The surface this binder covers is a patchwork of helices and loops on a bacterial HD domain-containing protein. On one side lie a tryptophan, several other nonpolar side chains and a glutamate. On the other, a histidine- and serine-bearing loop runs between aromatic and charged residues. Our binder is an 83-residue miniprotein that lays two helices across both areas.

Here is the target: MDNIKESLLRAMEGYFGGDERRINHARRVTDYAEGLMATEGGDYPIVIGAAVLHDIGIHEAERKYHSSGGKFQEKEGPPIARRILTGLGFERGHIEEICAIIGHHHSPGKINTVNFKVLYDADWLVNLGDEFDIRDKNKLASIIDTVFLTASGRTLAREIYFKG

And here is the starting binder: SKEELRRDLEFLKIMLDRFEKEYDYVARRLKKAEEEKEKNKDDEKKSKEIAEKIKKIKKALEILEEEMEELKEEIKELEKELQ

Folding the sequences together gives this model.
Amino acid sequence: MDNIKESLLRAMEGYFGGDERRINHARRVTDYAEGLMATEGGDYPIVIGAAVLHDIGIHEAERKYHSSGGKFQEKEGPPIARRILTGLGFERGHIEEICAIIGHHHSPGKINTVNFKVLYDADWLVNLGDEFDIRDKNKLASIIDTVFLTASGRTLAREIYFKG
Amino acid sequence: SKEELRRDLEFLKIMLDRFEKEYDYVARRLKKAEEEKEKNKDDEKKSKEIAEKIKKIKKALEILEEEMEELKEEIKELEKELQ
């Protein structure tokens, strides 16, 4: 069986090479996105394509700006993702939607599809603990209620970060 | 509604915090690059490479600063509406 997920992961891994940290992050986001789809739905090729490739612009962002901040990733990611997806034979409409999601994945409010929301929440599930002080439980609860776009994402975030 | 505005305001503050952290990170890299350039001022090739790195870092700071200023203005407007 042709596995779209495995083809995307191989392409992403080939692009990042020895950058294990970026590869592992993309895999974790993909796992969360797949899990959220079970409840939230979405289009599998689009969600998984976006999840695997959402950070593909990091190396160019670092090269051009000496920063991998979200704004620079959003600018540099889409052209690289387009090249990879074209080489994998993705449908043009899927390529355009995946690239749009990647180009806005730190800028919610412009794309309101389930596909975007699942990718966006999956990324937050991985990064929440790194970006905010998880010791302040009241503030953390407010952040989770504010940034997550799906009920499943909020529920899972609470399970992960309020277990103790 | 005012509840929606409060949520929008909190979201903008979270985004501003993300930009401020990135700005601080990039600013520290600028300071280190400037120190590195001084340490290598007698190596013409290396000094030129570091100068190009500094130019890129300064461009990134300008972009981040512009984004932060836009967010601060939006936050001020929402706070005024919520008074």

Every structure here is a model, and every verdict on binding comes from calculation, not experiment. Each variant is compared with the parent sequence, meaning the best design up to that point.

## Variant 1: positions 11 and 67

We begin with Phe11Tyr/Glu67Gln. The binder's Phe11 rests against target Pro108 and Thr146, while its Glu67 forms a salt bridge with target Lys71. Predicted affinity is essentially unchanged, so the parent stays. Tyr11 keeps only Pro108, and Gln67 touches Lys71 without the charge pairing. A new salt bridge from binder Asp17 to target Lys139 may offset those losses.

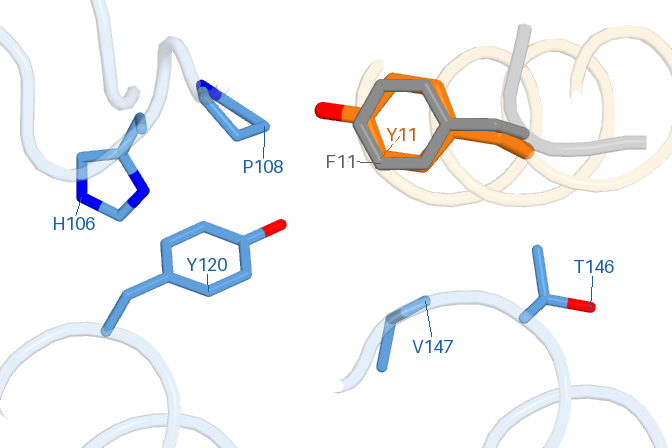
Phe11Tyr near target Pro108 and Thr146, with the old side chain gray, the new one orange and target residues blue. Dashes in these pictures mark polar contacts in a single prediction; the discussion ignores those that don't recur across predictions.

## Variant 2: positions 25 and 63

Next comes Tyr25Arg/Ile63Val. Tyr25 has no lasting contact with the target, and Ile63 leans on target Phe72. The pair is predicted to stabilize the complex and becomes the parent sequence. Val63 touches target Lys71 as well as Phe72, while Arg25 finds no steady partner. The smaller valine may fit more comfortably, but we cannot divide the credit.

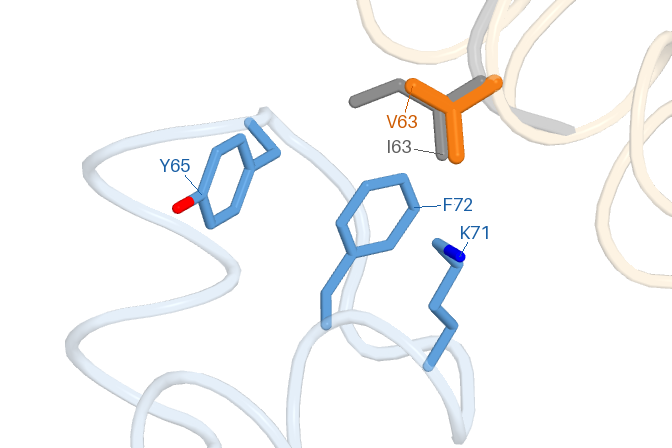
Ile63Val beside target Tyr65, Lys71 and Phe72.

## Variant 3: position 60

Ala60Ser changes a small side chain nestled against target Tyr65 and Phe72. This substitution is expected to enhance affinity, and we carry it forward. Serine keeps both aromatic neighbors and adds a hydrogen bond to the backbone of Tyr65. Made alone, the change earns the credit, probably because a hydroxyl satisfies a backbone group while adding little bulk.

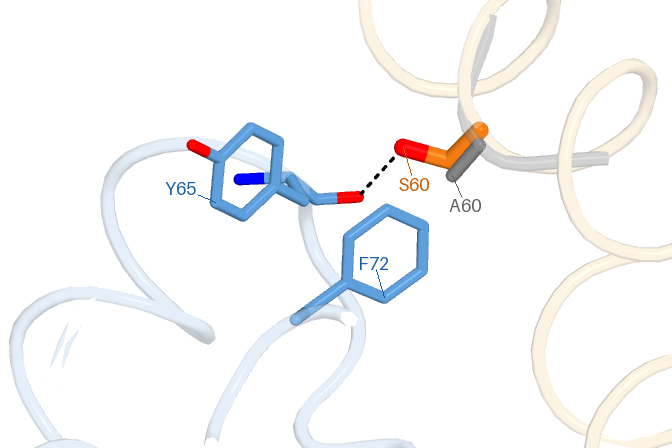
Ala60Ser with target Tyr65 and Phe72.

## Variant 4: positions 18 and 29

Now consider Arg18Lys/Arg29Met. Arg18 lies against target Trp124 and pairs with Glu131. Arg29 pairs with target Glu62 and hydrogen-bonds to the backbone of His66. The variant is expected to be a weaker binder and is set aside. Lys18 holds Glu131 but leaves Trp124, and Met29 merely rests on His66, its side chain unable to supply either polar interaction. Nearby binder residues lose contacts too, so the cost may be shared.

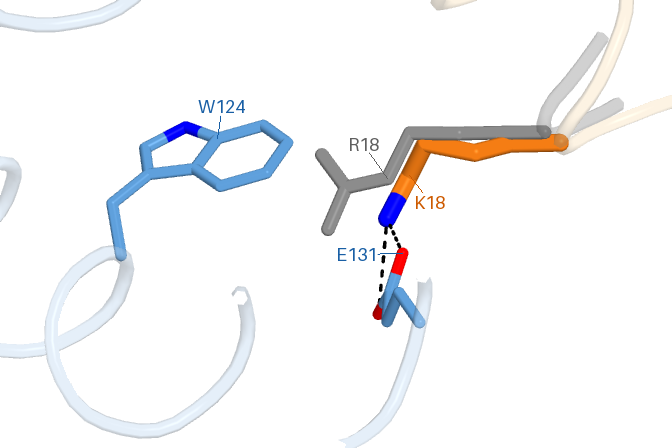
Arg18Lys with target Trp124 and Glu131.

## Variant 5: positions 25 and 29

Arg25Met/Arg29Glu replaces Arg25, which has no steady partner, and Arg29, which holds target Glu62 and the His66 backbone. The change is predicted to destabilize the complex severely, and we discard it. Neither new residue engages the target. The likely trouble is charge: two positive side chains disappear, and a negative one arrives near Glu62.

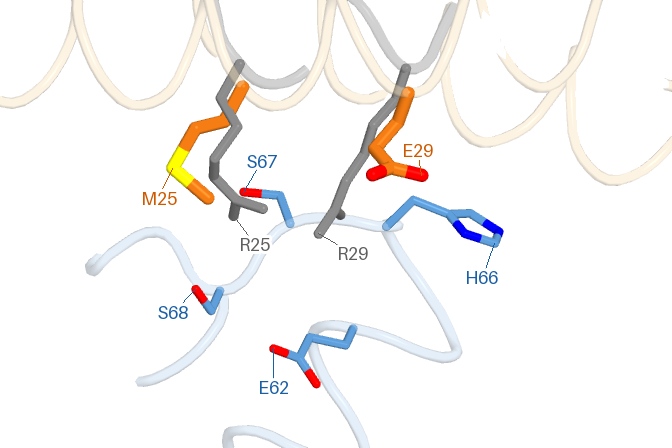
Arg25Met/Arg29Glu near target Glu62, His66, Ser67 and Ser68.

## Variant 6: position 2

Lys2Arg alters a residue at the start of the first helix, clear of the target. Computed affinity holds level, and the parent is retained. Arginine keeps the same charge and likewise makes no contact.

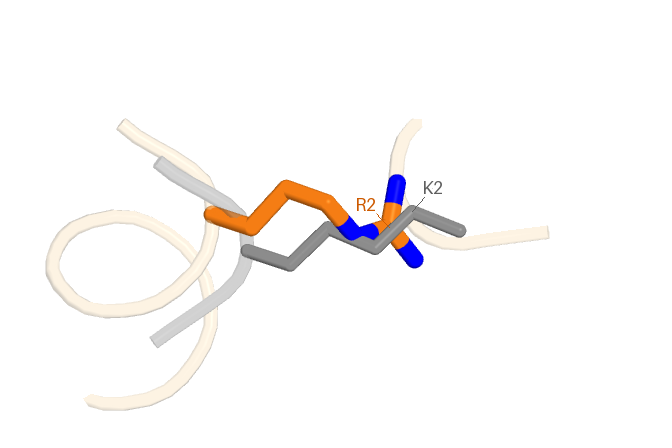
Lys2Arg, with no target residue close enough to draw.

## Variant 7: positions 11 and 18

In Phe11Pro/Arg18Val, we replace the ring that sits on target Pro108, Thr146 and Val147, along with the arginine spanning Trp124 and Glu131. Affinity is expected to fall sharply, so the variant is dropped. Pro11 reaches only Thr146, and Val18 touches Glu131 with no charge to offer. Proline also lacks the backbone hydrogen a helix needs, so distortion may compound the lost contacts.

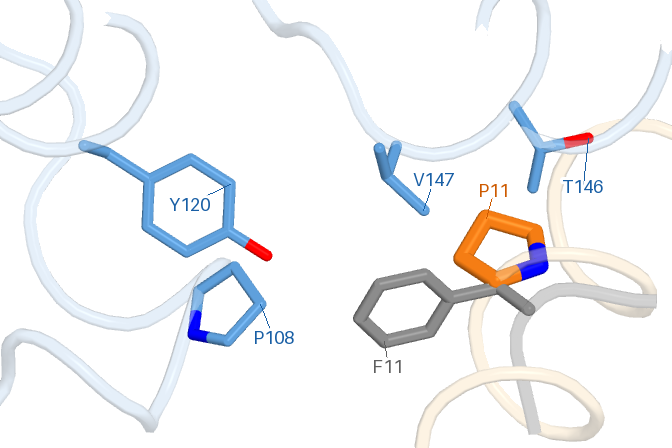
Phe11Pro near target Pro108, Tyr120, Thr146 and Val147.

## Variant 8: positions 18 and 60

Arg18Ala/Ser60Asn touches both helices. Arg18 engages target Trp124 and Glu131, and Ser60 sits against Tyr65 and Phe72, bonded to the Tyr65 backbone. We expect a far weaker binder, and leave it behind. The modelled binder adopts a different pose, with Ala18 grazing target Gly87 and Asn60 without a steady partner. Disturbing both sites together plausibly leaves too little to hold the original arrangement.

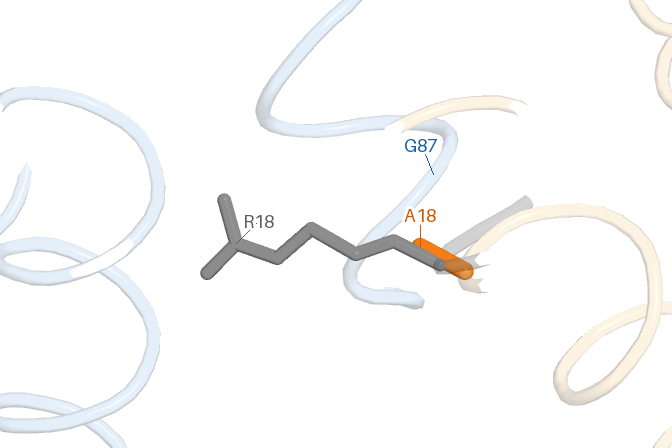
Arg18Ala near target Gly87, with the old binder overlaid on the new pose.

## Variant 9: positions 10 and 25

With Glu10Arg/Arg25His, we reverse the charge of a residue lying on target Thr146 and replace the unpartnered Arg25. The complex is predicted to be about as stable as before, so the parent stands. Arg10 hydrogen-bonds to Thr146, and His25 makes no steady contact. Position 10 apparently accepts either charge.

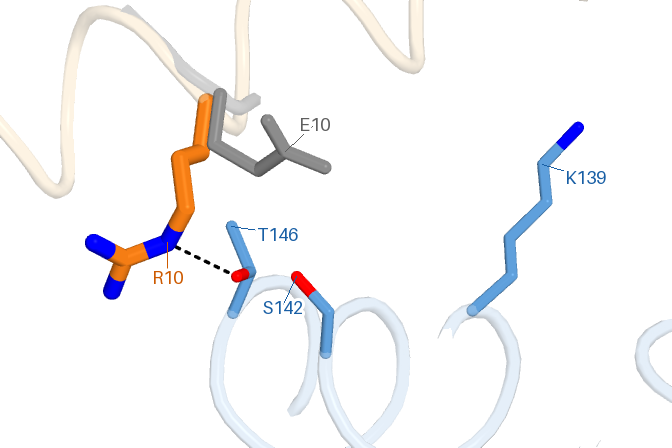
Glu10Arg near target Lys139, Ser142 and Thr146.

## Variant 10: positions 53 and 64

On the second helix we try Lys53Leu/Leu64Met. Lys53 lies against target His66, and Leu64 against Phe72. No real change in affinity is expected, and neither substitution is kept. Each new residue retains its predecessor's partner, although binder Lys56 slips off His66. These contacts seem to need little more than a nonpolar stretch of side chain.

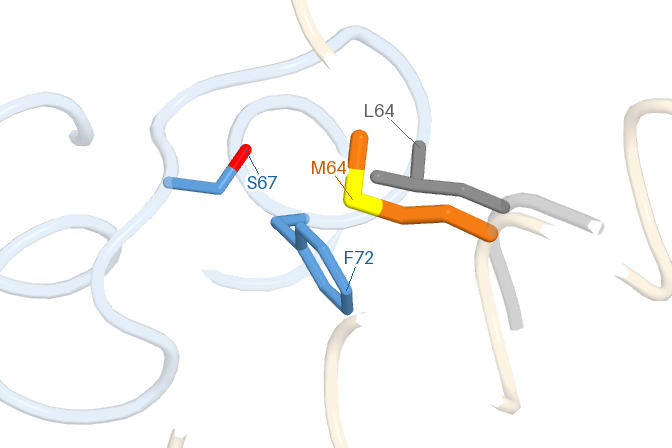
Leu64Met beside target Ser67 and Phe72.

## Variant 11: positions 11 and 64

Phe11Met/Leu64Tyr changes the residue covering target Pro108, Thr146 and Val147, and the one touching Phe72. This variant is expected to bind about as well as the parent, which stays. Met11 preserves the phenylalanine's contacts. Tyr64 keeps Phe72 and hydrogen-bonds to target Ser67 and the Gly69 backbone. However, binder Val26 leaves Ser67 and Ser60 loses its packing against Tyr65, perhaps cancelling the gain.

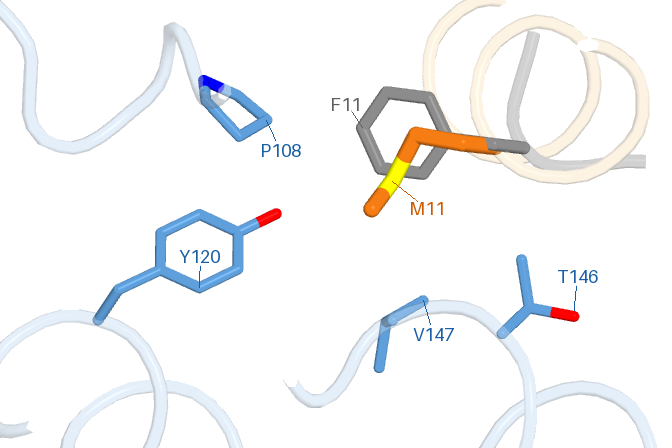
Phe11Met near target Pro108, Tyr120, Thr146 and Val147.

## Variant 12: positions 18 and 64

Take Arg18Lys/Leu64Phe, where the old residues contact target Trp124 and Glu131, and Phe72, respectively. The pair is predicted to destabilize the complex and is not adopted. Both newcomers keep those partners. Val26 and Ser60 lose the same packing as in the previous variant, this time without new hydrogen bonds. Lysine may also be a poorer match than arginine's flat, charged tip, but the contacts do not settle the cause.

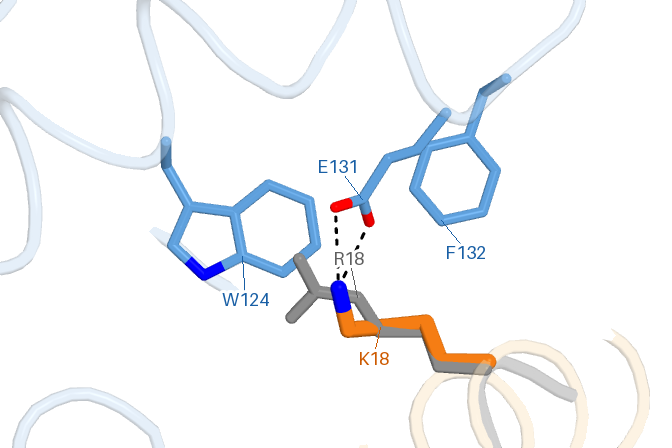
Arg18Lys with target Trp124, Glu131 and Phe132.

## Variant 13: positions 13 and 72

Lys13Gln/Lys72Arg replaces two binder lysines that have no steady hold on the target. Predicted stability barely moves, and we keep the parent. Neither replacement engages the target, and a hydrogen bond appearing between binder Glu10 and target Ser142 brings no evident benefit.

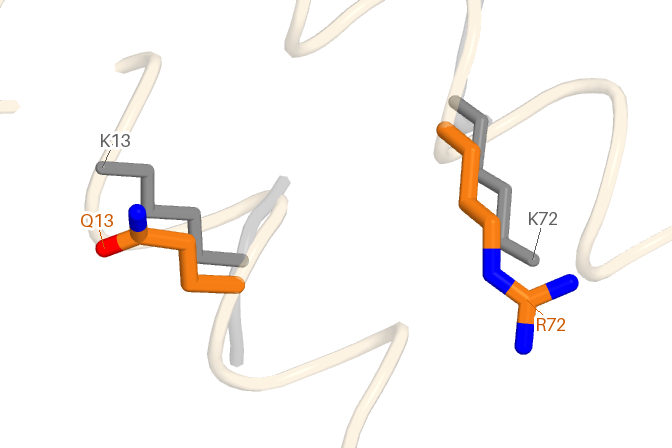
Lys13Gln/Lys72Arg, with no target residue within drawing range.

## Variant 14: positions 18 and 53

Arg18Thr/Lys53Asn shortens the arginine on target Trp124 and Glu131 and the lysine on His66. It is expected to reduce affinity greatly and is rejected. Asn53 still touches His66, whereas Thr18 loses both partners. That points toward position 18, where every short, uncharged replacement has accompanied a large predicted loss, though always alongside another substitution.

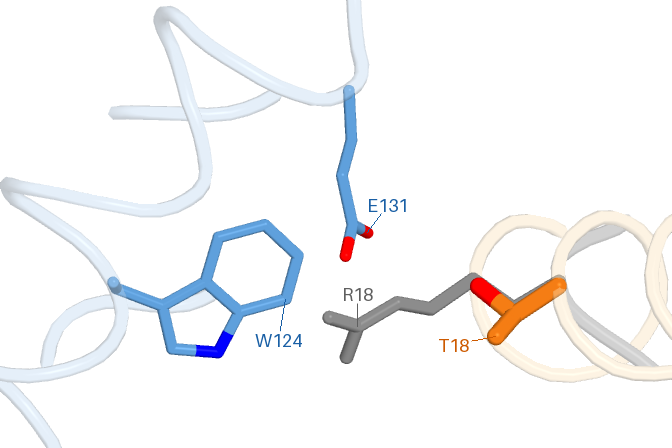
Arg18Thr near target Trp124 and Glu131.

## Variant 15: positions 10 and 29

Now we make Glu10Leu/Arg29Lys. Glu10 rests on target Thr146, and Arg29 binds Glu62 and the His66 backbone. The result is expected to be a stronger binder, and it becomes the parent sequence. Leu10 covers target Ser142 as well as Thr146, while Lys29 preserves the arginine's interactions. Binder Ile14 shifts from target Thr146 and Val147 toward Trp124 and Phe132. Better nonpolar packing is a plausible explanation, though neither substitution is tested alone.

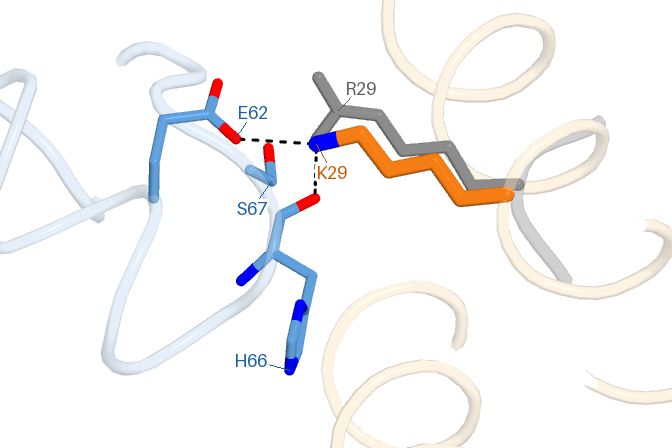
Arg29Lys with target Glu62, His66 and Ser67.

## Variant 16: position 7

Arg7Lys concerns a residue that only brushes target Asp145 and Thr146. It is expected to leave affinity much as it is, and is not retained. Lysine makes the same glancing approach with the same charge. Binder Glu67 loses its packing against target Lys71, at no apparent cost.

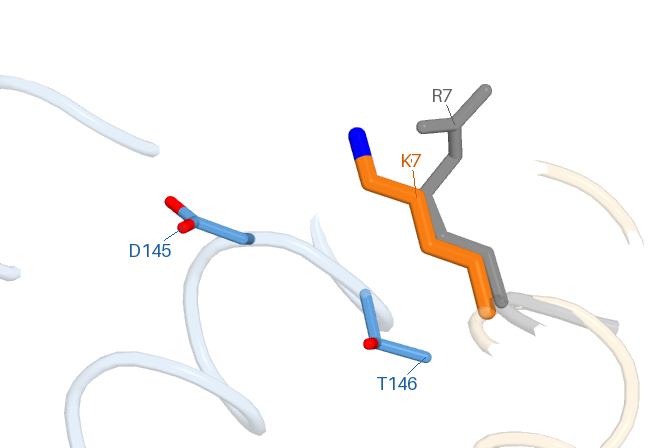
Arg7Lys near target Asp145 and Thr146.

## Variant 17: positions 38 and 76

Glu38Lys/Lys76Ala reverses one charge and removes another, both at binder positions off the interface. The modelled complex is neither more nor less stable to any clear degree, so the parent remains. The new residues also miss the target, which probably explains the indifference.

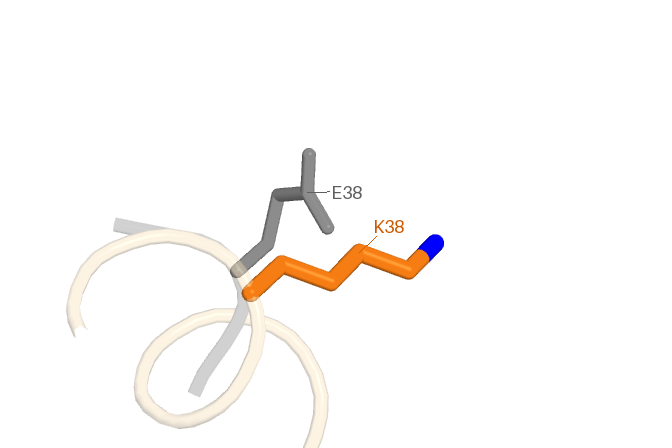
Glu38Lys, with no target residue near enough to show.

## Variant 18: position 40

Asn40His changes a residue at the far end of the first helix, with no target contact. Predicted binding stays about the same, and we keep the parent. Histidine finds no partner either.

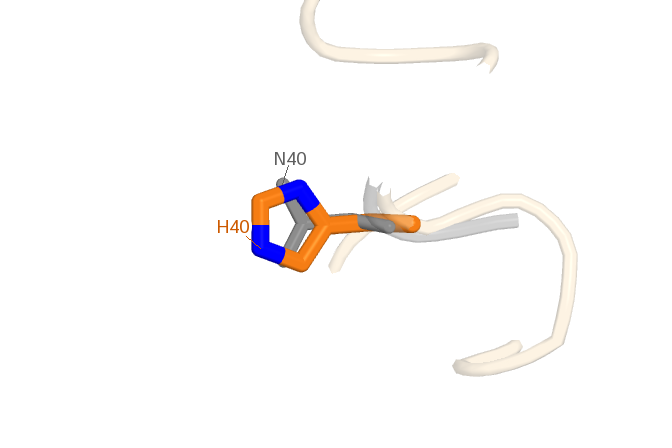
Asn40His, with no target residue close enough to appear.

The best design overall is variant 15, which carries Glu10Leu/Tyr25Arg/Arg29Lys/Ala60Ser/Ile63Val. It is expected to be a much stronger binder than the starting design, and its interface is modelled with confidence.

Its sequence is: SKEELRRDLLFLKIMLDRFEKEYDRVARKLKKAEEEKEKNKDDEKKSKEIAEKIKKIKKSLEVLEEEMEELKEEIKELEKELQ

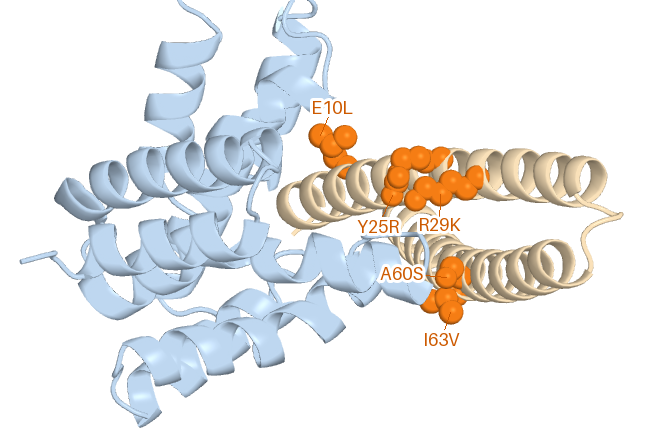
The whole final complex, with the target pale blue, the binder pale orange and side chains that differ from the start as orange spheres.

So what does this target want? On the binder's first helix, the predictions favor nonpolar side chains at 10, 11 and 14, covering target Ser142, Thr146, Pro108, Trp124, Phe132 and Ile143. They favor arginine at 18, to lie on Trp124 and pair with Glu131, and a positive residue at 29, to reach Glu62 and the His66 backbone. In the final model, Arg25 also pairs with Glu62, while binder Glu22 hydrogen-bonds to target Ser67.

On the second helix, they favor a small serine at 60, bonded to the Tyr65 backbone, with nonpolar residues at 63 and 64 against Phe72. Binder positions 53 and 57 supply packing against His66.

The combinations predicted to do harm suggest avoiding any replacement of Arg18, a neutral or acidic residue at 29, and possibly proline at 11 or asparagine at 60. Surface changes away from the interface are predicted to offer little.